Interviewer: What surface does the binder cover on the target, competence protein ComEA from Gammaproteobacteria?

Designer: Mainly short helices and a connecting loop near the end of the chain, where leucines lie among charged and polar side chains. Every structure and outcome here is a computational prediction, with no experimental measurement behind it.

Interviewer: The target sequence is: MTQTISWIRTGLLAFALTFVPASLSLAAEGNTATAPVTDKVNINTADAQTMASKLKGIGLKKAEAIVAYRTANGEFKHLEELLLVRGIGQSILEKNQHSISL

The starting minibinder, 89 residues long, is: SSEFEAAEKLEKLGDKLKKRLKEIGKENGISDKRVKSSIVFIELILEKHIKDPEKARKAMRNQIEEADDDPDMKAIREFYKEVLDVLSN

This is the structural model for those sequences.
């Protein structure tokens, strides 16, 4: 019985089904890790004050609601999960989409 | 097997809602990005509905009630009212 819940697959995107064995350890990767230019706020770890200070249209009350949401529901898995937080709509999501990390 | 039947019904509902949302996007000139975001939101709502139907409905109502004058979001919020009705029956 190989049944699927296919409506969920759209939100997950097929993650690469790679099973290439990585048996070679390289002590140094020859290319730079692109320096993390992270002005981004991790909404799964940042406190409410940090989110309120760095995110547009998200004041302390909305930032506290984000913390309350992840405390009650677990960590955010999708940026769009912010739409489940009261007071956060599509416009606020779009304003901050490049400033948020998970 | 009754859980399988419930999941299949939710799958069919989800596909119908997503197809309708894409149509609304085309009819109203809504960007593909916003349509995709709304599709993800609908999927999250349906997933939450399995565990906590009242919280799923509340999240839908919150988005319907957002005071956002963006005309593109008005059509999507009208669609969210239809989804809320479906989830309430």

How does it fare with isoleucine in place of Leu44 and proline in place of Glu47, both in helix 2?

Designer: That mutant ranks far lower. Leu44 rests against the target's Glu81, while isoleucine, in a shifted pose, also reaches His78, Glu80 and Leu84. Position 47 makes no lasting contact either way. The contacts don't explain the drop, though proline may disrupt the helix.

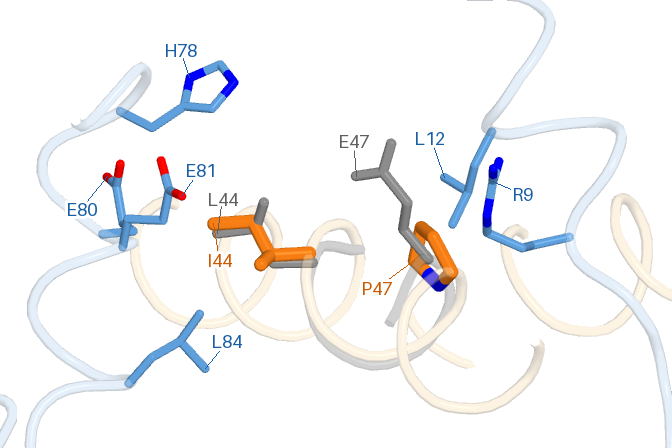
Isoleucine in place of Leu44 and proline in place of Glu47 near target Glu80, Glu81 and Leu84, with old side chains gray, new ones orange and target residues blue. Dashes in these pictures mark polar contacts in a single prediction; the text follows the consensus of the predictions, so the two can differ.

Interviewer: What about alanine in place of Ser38 in helix 2, with asparagine in place of Gln63 in helix 3?

Designer: The calculation favors it, and it becomes the working design. Position 38 stays off the target. Gln63 hydrogen-bonds to the backbone of target Leu83 and Ile88; the shorter asparagine keeps only the Leu83 bond. The binder resettles, bringing Leu44 onto target Leu84 and Glu66 into a salt bridge with target Arg86, which may account for the gain.

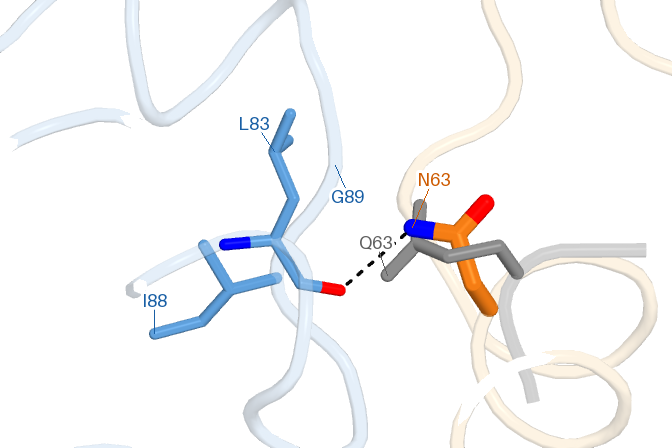
Asparagine in place of Gln63, with target Leu83, Ile88 and Gly89.

Interviewer: Now glutamine in place of Lys58 and tryptophan in place of Asn62 in helix 3, plus aspartate in place of Glu66 in the following loop?

Designer: The modelled interaction gets stronger, so all three are carried forward. Glutamine removes a positive charge near the target's Arg86, and Asp66 keeps the salt bridge to it. Asn62 touches only that arginine, whereas tryptophan's broad ring spreads over Leu84 and Val85 too. Binder Ala59 also settles on Leu84. Less repulsion and more buried surface could both contribute.

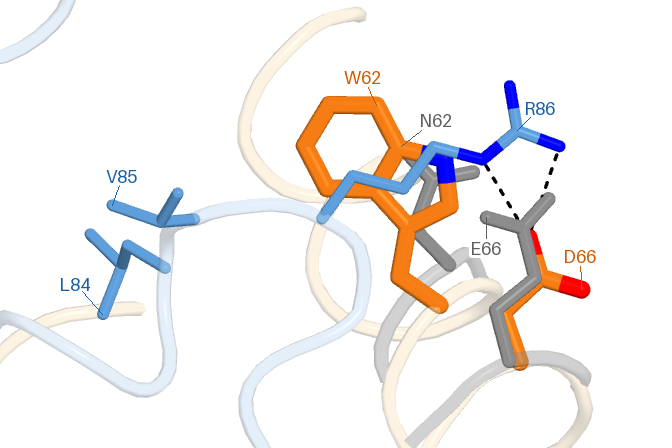
Tryptophan in place of Asn62 and aspartate in place of Glu66, with target Leu84, Val85 and Arg86.

Interviewer: And serine in place of Glu47, with tyrosine in place of Asp68 in that loop?

Designer: It ranks far worse than the working design. Position 47 still has no stable partner. Asp68 hydrogen-bonds to the backbone of target Ser91, but tyrosine finds no hold, and the binder's salt bridge to Arg86 goes as the pose moves. A small hydrogen-bond acceptor probably suits this loop better than a bulky ring.

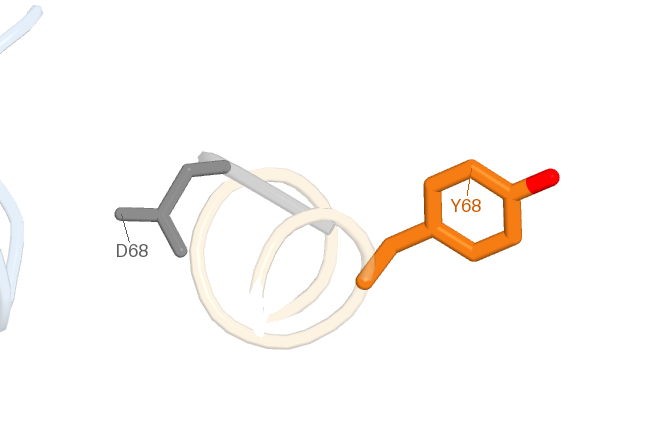
Tyrosine in place of Asp68, with no target residue near enough to draw.

Interviewer: What happens in helix 2 with asparagine in place of Lys33, methionine in place of Ser37 and aspartate in place of Val40?

Designer: This one ranks lower. Asn33 loses lysine's hydrogen bond to target Gln97. Met37 trades serine's bond to target Gln90 for packing against Gln90, Leu93 and Glu94. Asp40 lies against target Glu80, as valine does, but brings a like charge. The lost bonds or the repulsion could be responsible.

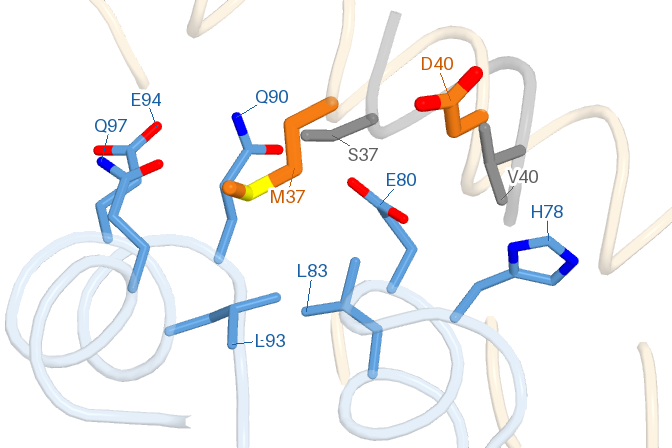
Methionine in place of Ser37 and aspartate in place of Val40, with target Glu80, Gln90, Leu93 and Glu94.

Interviewer: Suppose aspartate in place of Val40 comes with glycine in place of Leu21 in helix 1 and tyrosine in place of Met73 in helix 4?

Designer: The calculation strongly disfavors that. Tyr73 keeps methionine's contact with target Gln90, adds Ser91 and hydrogen-bonds to Glu94, but the binder's Arg34 stops packing on Gln90 and Glu94. Asp40 again sits by target Glu80. Position 21 is outside the interface, where glycine may weaken the binder's own fold.

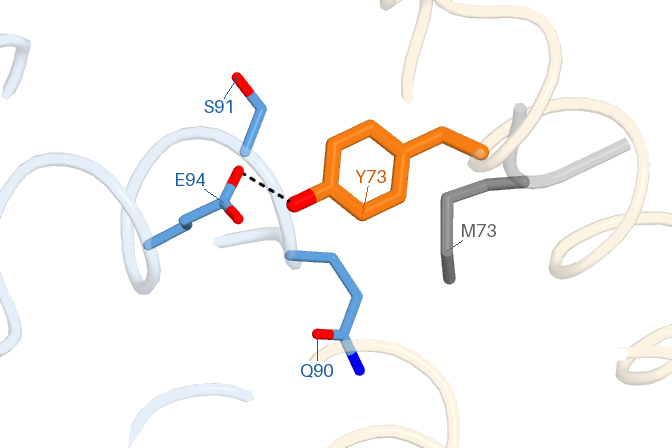
Tyrosine in place of Met73, with target Gln90, Ser91 and Glu94.

Interviewer: How about isoleucine in place of Glu11 in helix 1, and glutamine in place of Trp62?

Designer: By the model, it is much less likely to bind. Neither residue at 11 holds the target. Gln62 retains target Arg86 but gives up Leu84 and Val85, and binder Ala59 leaves Leu84 too. Uncovering that hydrophobic patch is the likelier cost.

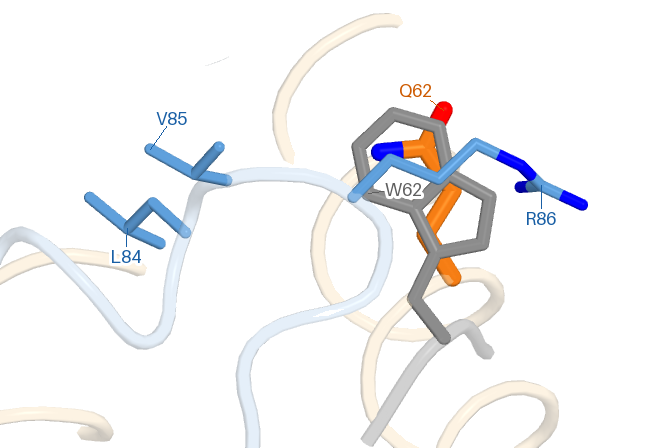
Glutamine in place of Trp62, with target Leu84, Val85 and Arg86.

Interviewer: And asparagine in place of Glu11, with glutamate in place of Asp66?

Designer: The ranking is essentially unchanged, and the working design stays. Position 11 remains unengaged, and either acid at 66 pairs with target Arg86. Some contacts elsewhere fade, including Trp62 on target Leu84, while binder Asp70 gains a hydrogen bond to target Ser91.

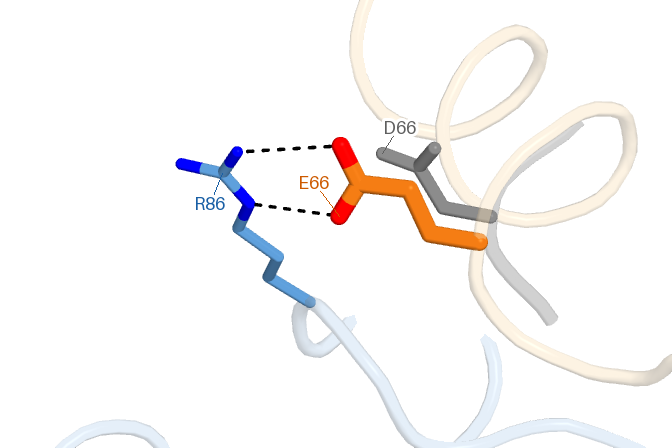
Glutamate in place of Asp66, with target Arg86.

Interviewer: What of arginine in place of Lys36 in helix 2, and aspartate in place of Trp62?

Designer: The modelled interaction gets much weaker. Position 36 has no steady partner before or after. Asp62 forms a salt bridge with target Arg86 but leaves Leu84 and Val85. An exposed charge pair, competing with water, seems a poor exchange for the ring's packing.

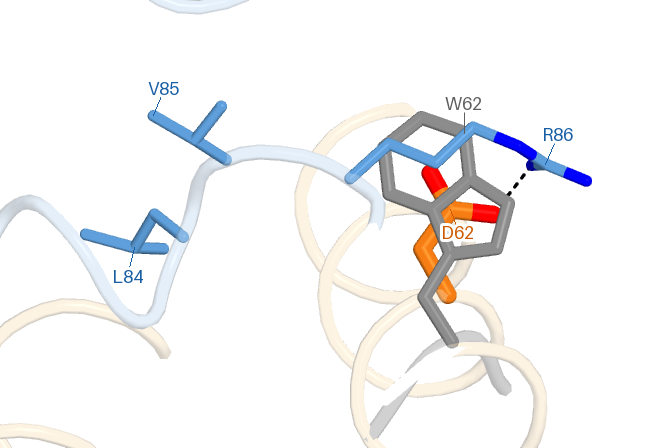
Aspartate in place of Trp62, with target Leu84, Val85 and Arg86.

Interviewer: Take alanine in place of Val40, threonine in place of Leu44 and glutamate in place of Asp66.

Designer: That mutant ranks far lower. Ala40 still meets target Glu80. Thr44 keeps target Glu81 and Leu84 but loses Glu80, and brings a hydroxyl to a leucine's site. Glu66 now only grazes target Gly87 and Ile88, with no salt bridge. Since glutamate is tolerated there in the earlier mutant, the helix 2 changes may be what moves the binder.

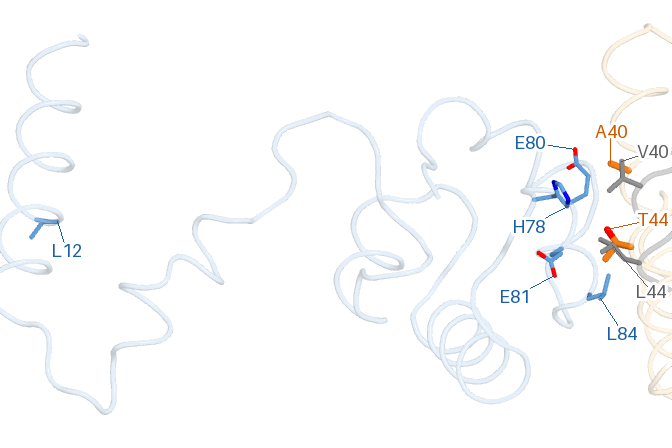
Threonine in place of Leu44 and alanine in place of Val40, with target Glu80, Glu81 and Leu84.

Interviewer: Then tyrosine in place of Glu3 in helix 1, tryptophan in place of Val40 and alanine in place of Trp62?

Designer: It ranks far worse. No reliable binding arrangement emerges, so new contacts can't be read. Glu3 has none to lose, but alanine removes the ring covering target Leu84 through Arg86, and tryptophan might crowd valine's spot against Glu80.

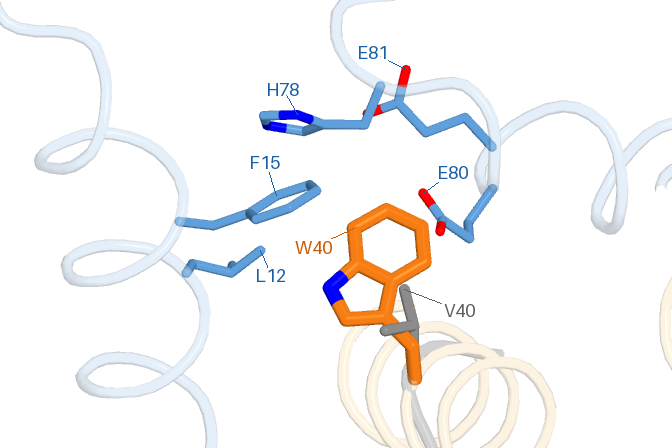
Tryptophan in place of Val40, with target His78, Glu80 and Glu81.

Interviewer: What if glutamine in place of Trp62 is paired with histidine in place of Met73?

Designer: The calculation disfavors it heavily. Gln62 again reaches only target Arg86, and His73 loses methionine's hold on target Gln90. In the altered pose, the bond from binder Lys48 to target Asn73 and the Asp66 salt bridge also disappear. Both substitutions shed packing, so both are suspects.

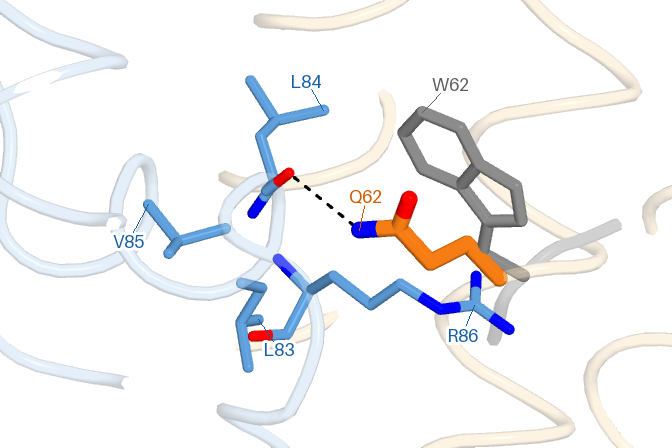
Glutamine in place of Trp62, with target Leu83, Leu84, Val85 and Arg86.

Interviewer: And tyrosine in place of Lys33, arginine in place of Val40 and aspartate in place of Trp62?

Designer: By the model, binding is far less likely. Tyr33 exchanges a hydrogen bond to target Gln97 for packing on Glu94 and Gln97. Arg40 stays against target Glu80 and bonds to His78. Asp62 pairs with target Arg86 but abandons Leu84 and Val85, a loss the new contacts apparently can't offset.

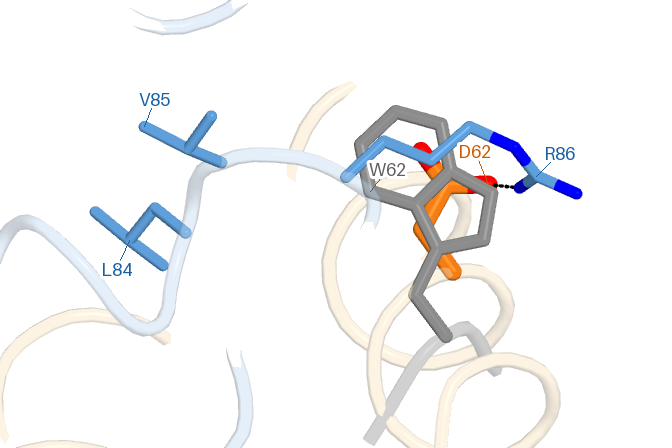
Aspartate in place of Trp62, with target Leu84, Val85 and Arg86.

Interviewer: Within helix 2, how do aspartate in place of Glu43, alanine in place of Leu46 and leucine in place of Glu47 do?

Designer: Together they rank worse. None of the original residues steadily touches the target. After a shift, Asp43 brushes target Phe15, Ala46 meets Leu12, and Leu47 stays free. These contacts offer no clear explanation.

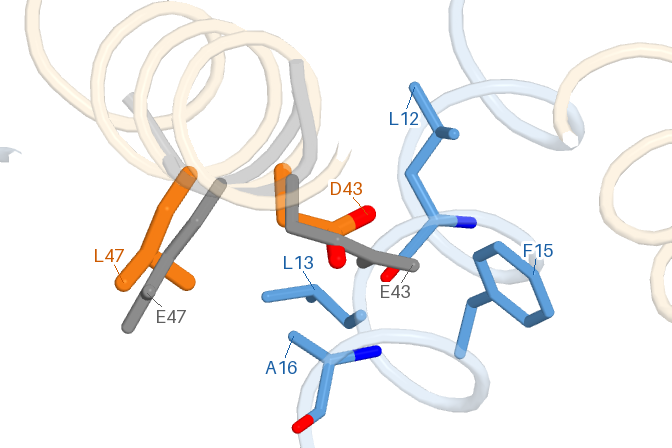
Aspartate in place of Glu43 and leucine in place of Glu47, with target Leu12 and Phe15.

Interviewer: What about methionine in place of Ser37, aspartate in place of Val40 and valine in place of Leu44?

Designer: This mutant ranks higher and becomes the working design. Met37 swaps serine's hydrogen bond for packing across target Gln90, Leu93 and Glu94, while Val44 keeps leucine's partners, Glu80, Glu81 and Leu84. Binder Arg34 gains hydrogen bonds to target Gln90 and Ser91, although Asp66 loses its salt bridge and Asp40 faces Glu80's like charge. The earlier mutant with Met37 and Asp40 ranks lower, so retaining Lys33, shrinking residue 44, or both may make the difference.

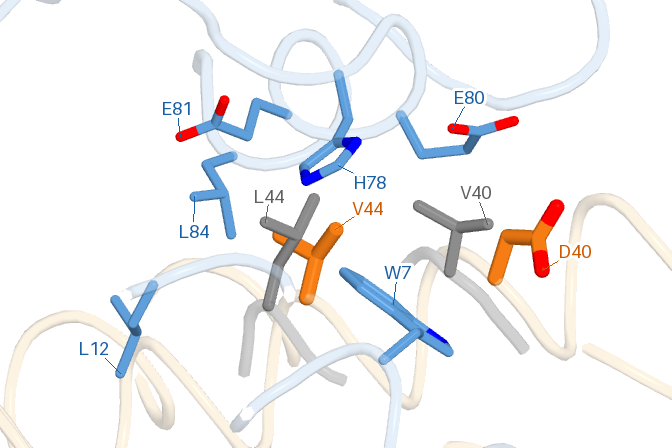
Valine in place of Leu44 and aspartate in place of Val40, with target Glu80, Glu81 and Leu84.

Interviewer: Next, aspartate in place of Ala7 in helix 1, and leucine in place of Lys48 in helix 2?

Designer: It ranks about level, and neither substitution is kept. Position 7 stays clear of the target. Leu48 gives up lysine's hydrogen bond to target Asn73 and leans on Leu84 instead. Binder Lys55 takes over the bond, perhaps compensating.

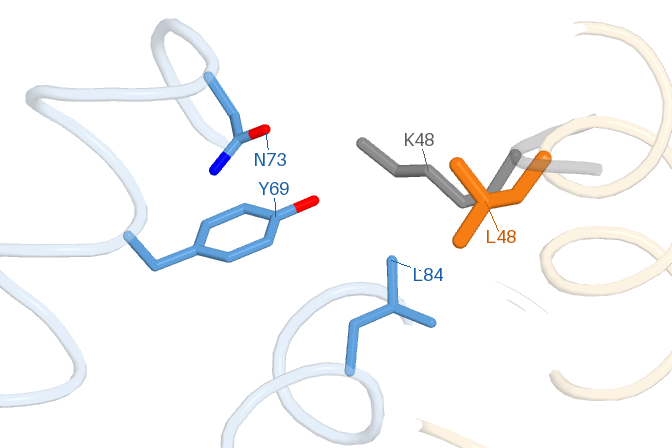
Leucine in place of Lys48, with target Tyr69, Asn73 and Leu84.

Interviewer: And alanine in place of Phe4 in helix 1, histidine in place of Met37 and lysine in place of Asn63?

Designer: The modelled interaction weakens sharply. Position 4 makes no lasting contact. His37 keeps target Gln90 and bonds to Glu94, but loses Leu93. Lys63 drops asparagine's bond to the target's Leu83 backbone and just skims Ile88 and Gly89. Binder Arg34 also loses its bonds to Gln90 and Ser91. Several anchors go together, so the blame can't be divided.

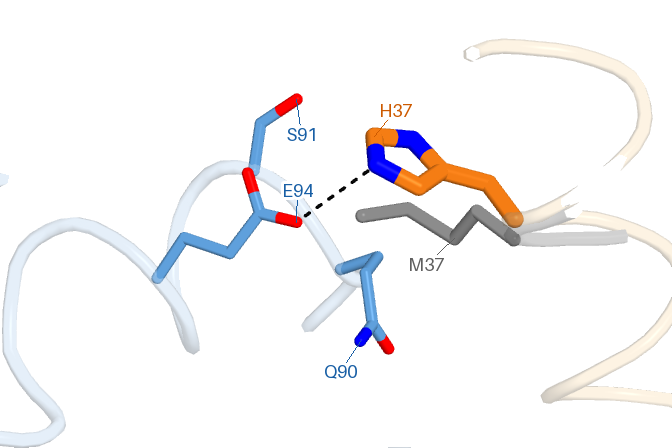
Histidine in place of Met37, with target Gln90, Ser91 and Glu94.

Interviewer: How about tyrosine in place of Ile45 in helix 2, with asparagine in place of Met73?

Designer: It ranks much lower. Either residue at 45 only grazes target Leu84. Asn73 on the binder trades packing on target Gln90 for a hydrogen bond to Ser91. Meanwhile binder Arg34 loses its own bond to Ser91, and Val44 slips off target Glu80 and Leu84. The new bond seems not to repay that rearrangement.

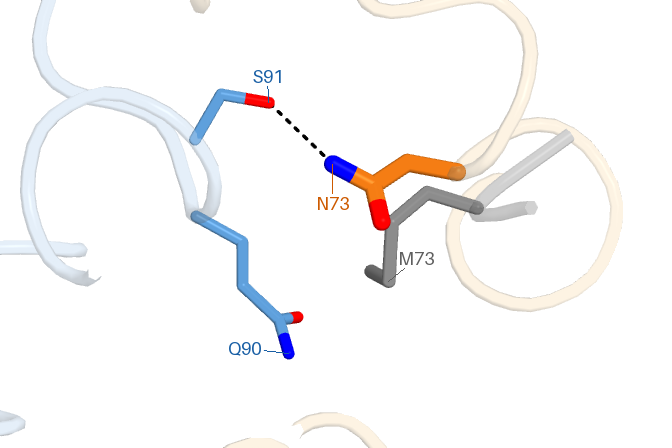
Asparagine in place of Met73, with target Gln90 and Ser91.

Interviewer: And arginine in place of Lys18 in helix 1, with valine in place of Arg34 and leucine in place of Lys48 in helix 2?

Designer: That is strongly disfavored by the calculation. The previously unengaged position 18 barely reaches target Ile8, and Leu48 again trades target Asn73 for Leu84. Val34 keeps the backbone bond to target Gln90 but loses arginine's bond to Ser91 and its packing and salt bridge with Glu94. As Leu48 is tolerated earlier, losing Arg34 is the likeliest cause.

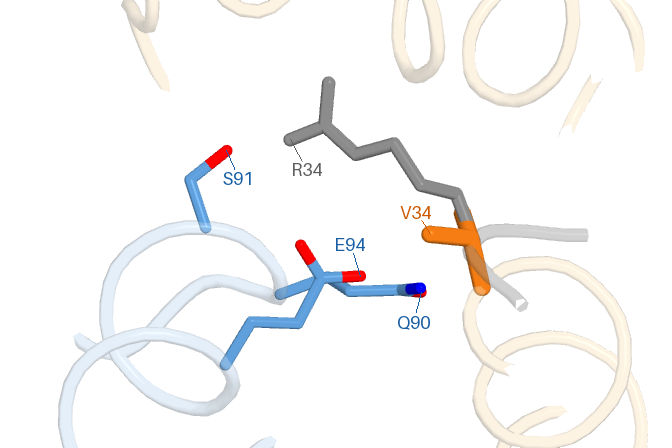
Valine in place of Arg34, with target Gln90, Ser91 and Glu94.

Interviewer: Which design comes out best overall?

Designer: The one carrying Met37, Ala38, Asp40, Val44, Gln58, Trp62, Asn63 and Asp66. It ranks far higher than the start, with a confidently predicted interface. Its sequence is: SSEFEAAEKLEKLGDKLKKRLKEIGKENGISDKRVKMAIDFIEVILEKHIKDPEKARQAMRWNIEDADDDPDMKAIREFYKEVLDVLSN

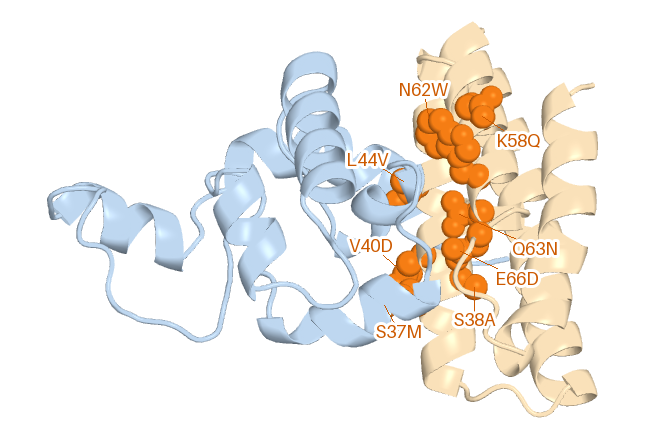
The final complex, with the target pale blue, the binder pale orange and side chains that differ from the start shown as orange spheres.

Interviewer: So what does this target want from a binder?

Designer: The predictions favor covering the target's Leu83 to Arg86 stretch: a broad aromatic ring at binder position 62, a hydrophobic residue such as valine at 44, Phe41 and Ala59 alongside, and a short amide at 63 bonding to the backbone. Along the target helix from Gln90 to Glu94, they favor Arg34 for its salt bridge and hydrogen bonds, flexible methionines at 37 and 73, and aspartates at 68 and 70 as hydrogen-bond acceptors. Positions 48 and 66 look more forgiving, and Asp40 may simply be tolerated beside target Glu80.

They argue against small or polar replacements for Trp62, removing Arg34, replacing Met73, a bulky ring at 68, and proline or glycine within the helices. Because substitutions always come in groups, these are inferences, best supported at position 62, where every mutant lacking the working design's tryptophan ranks far lower.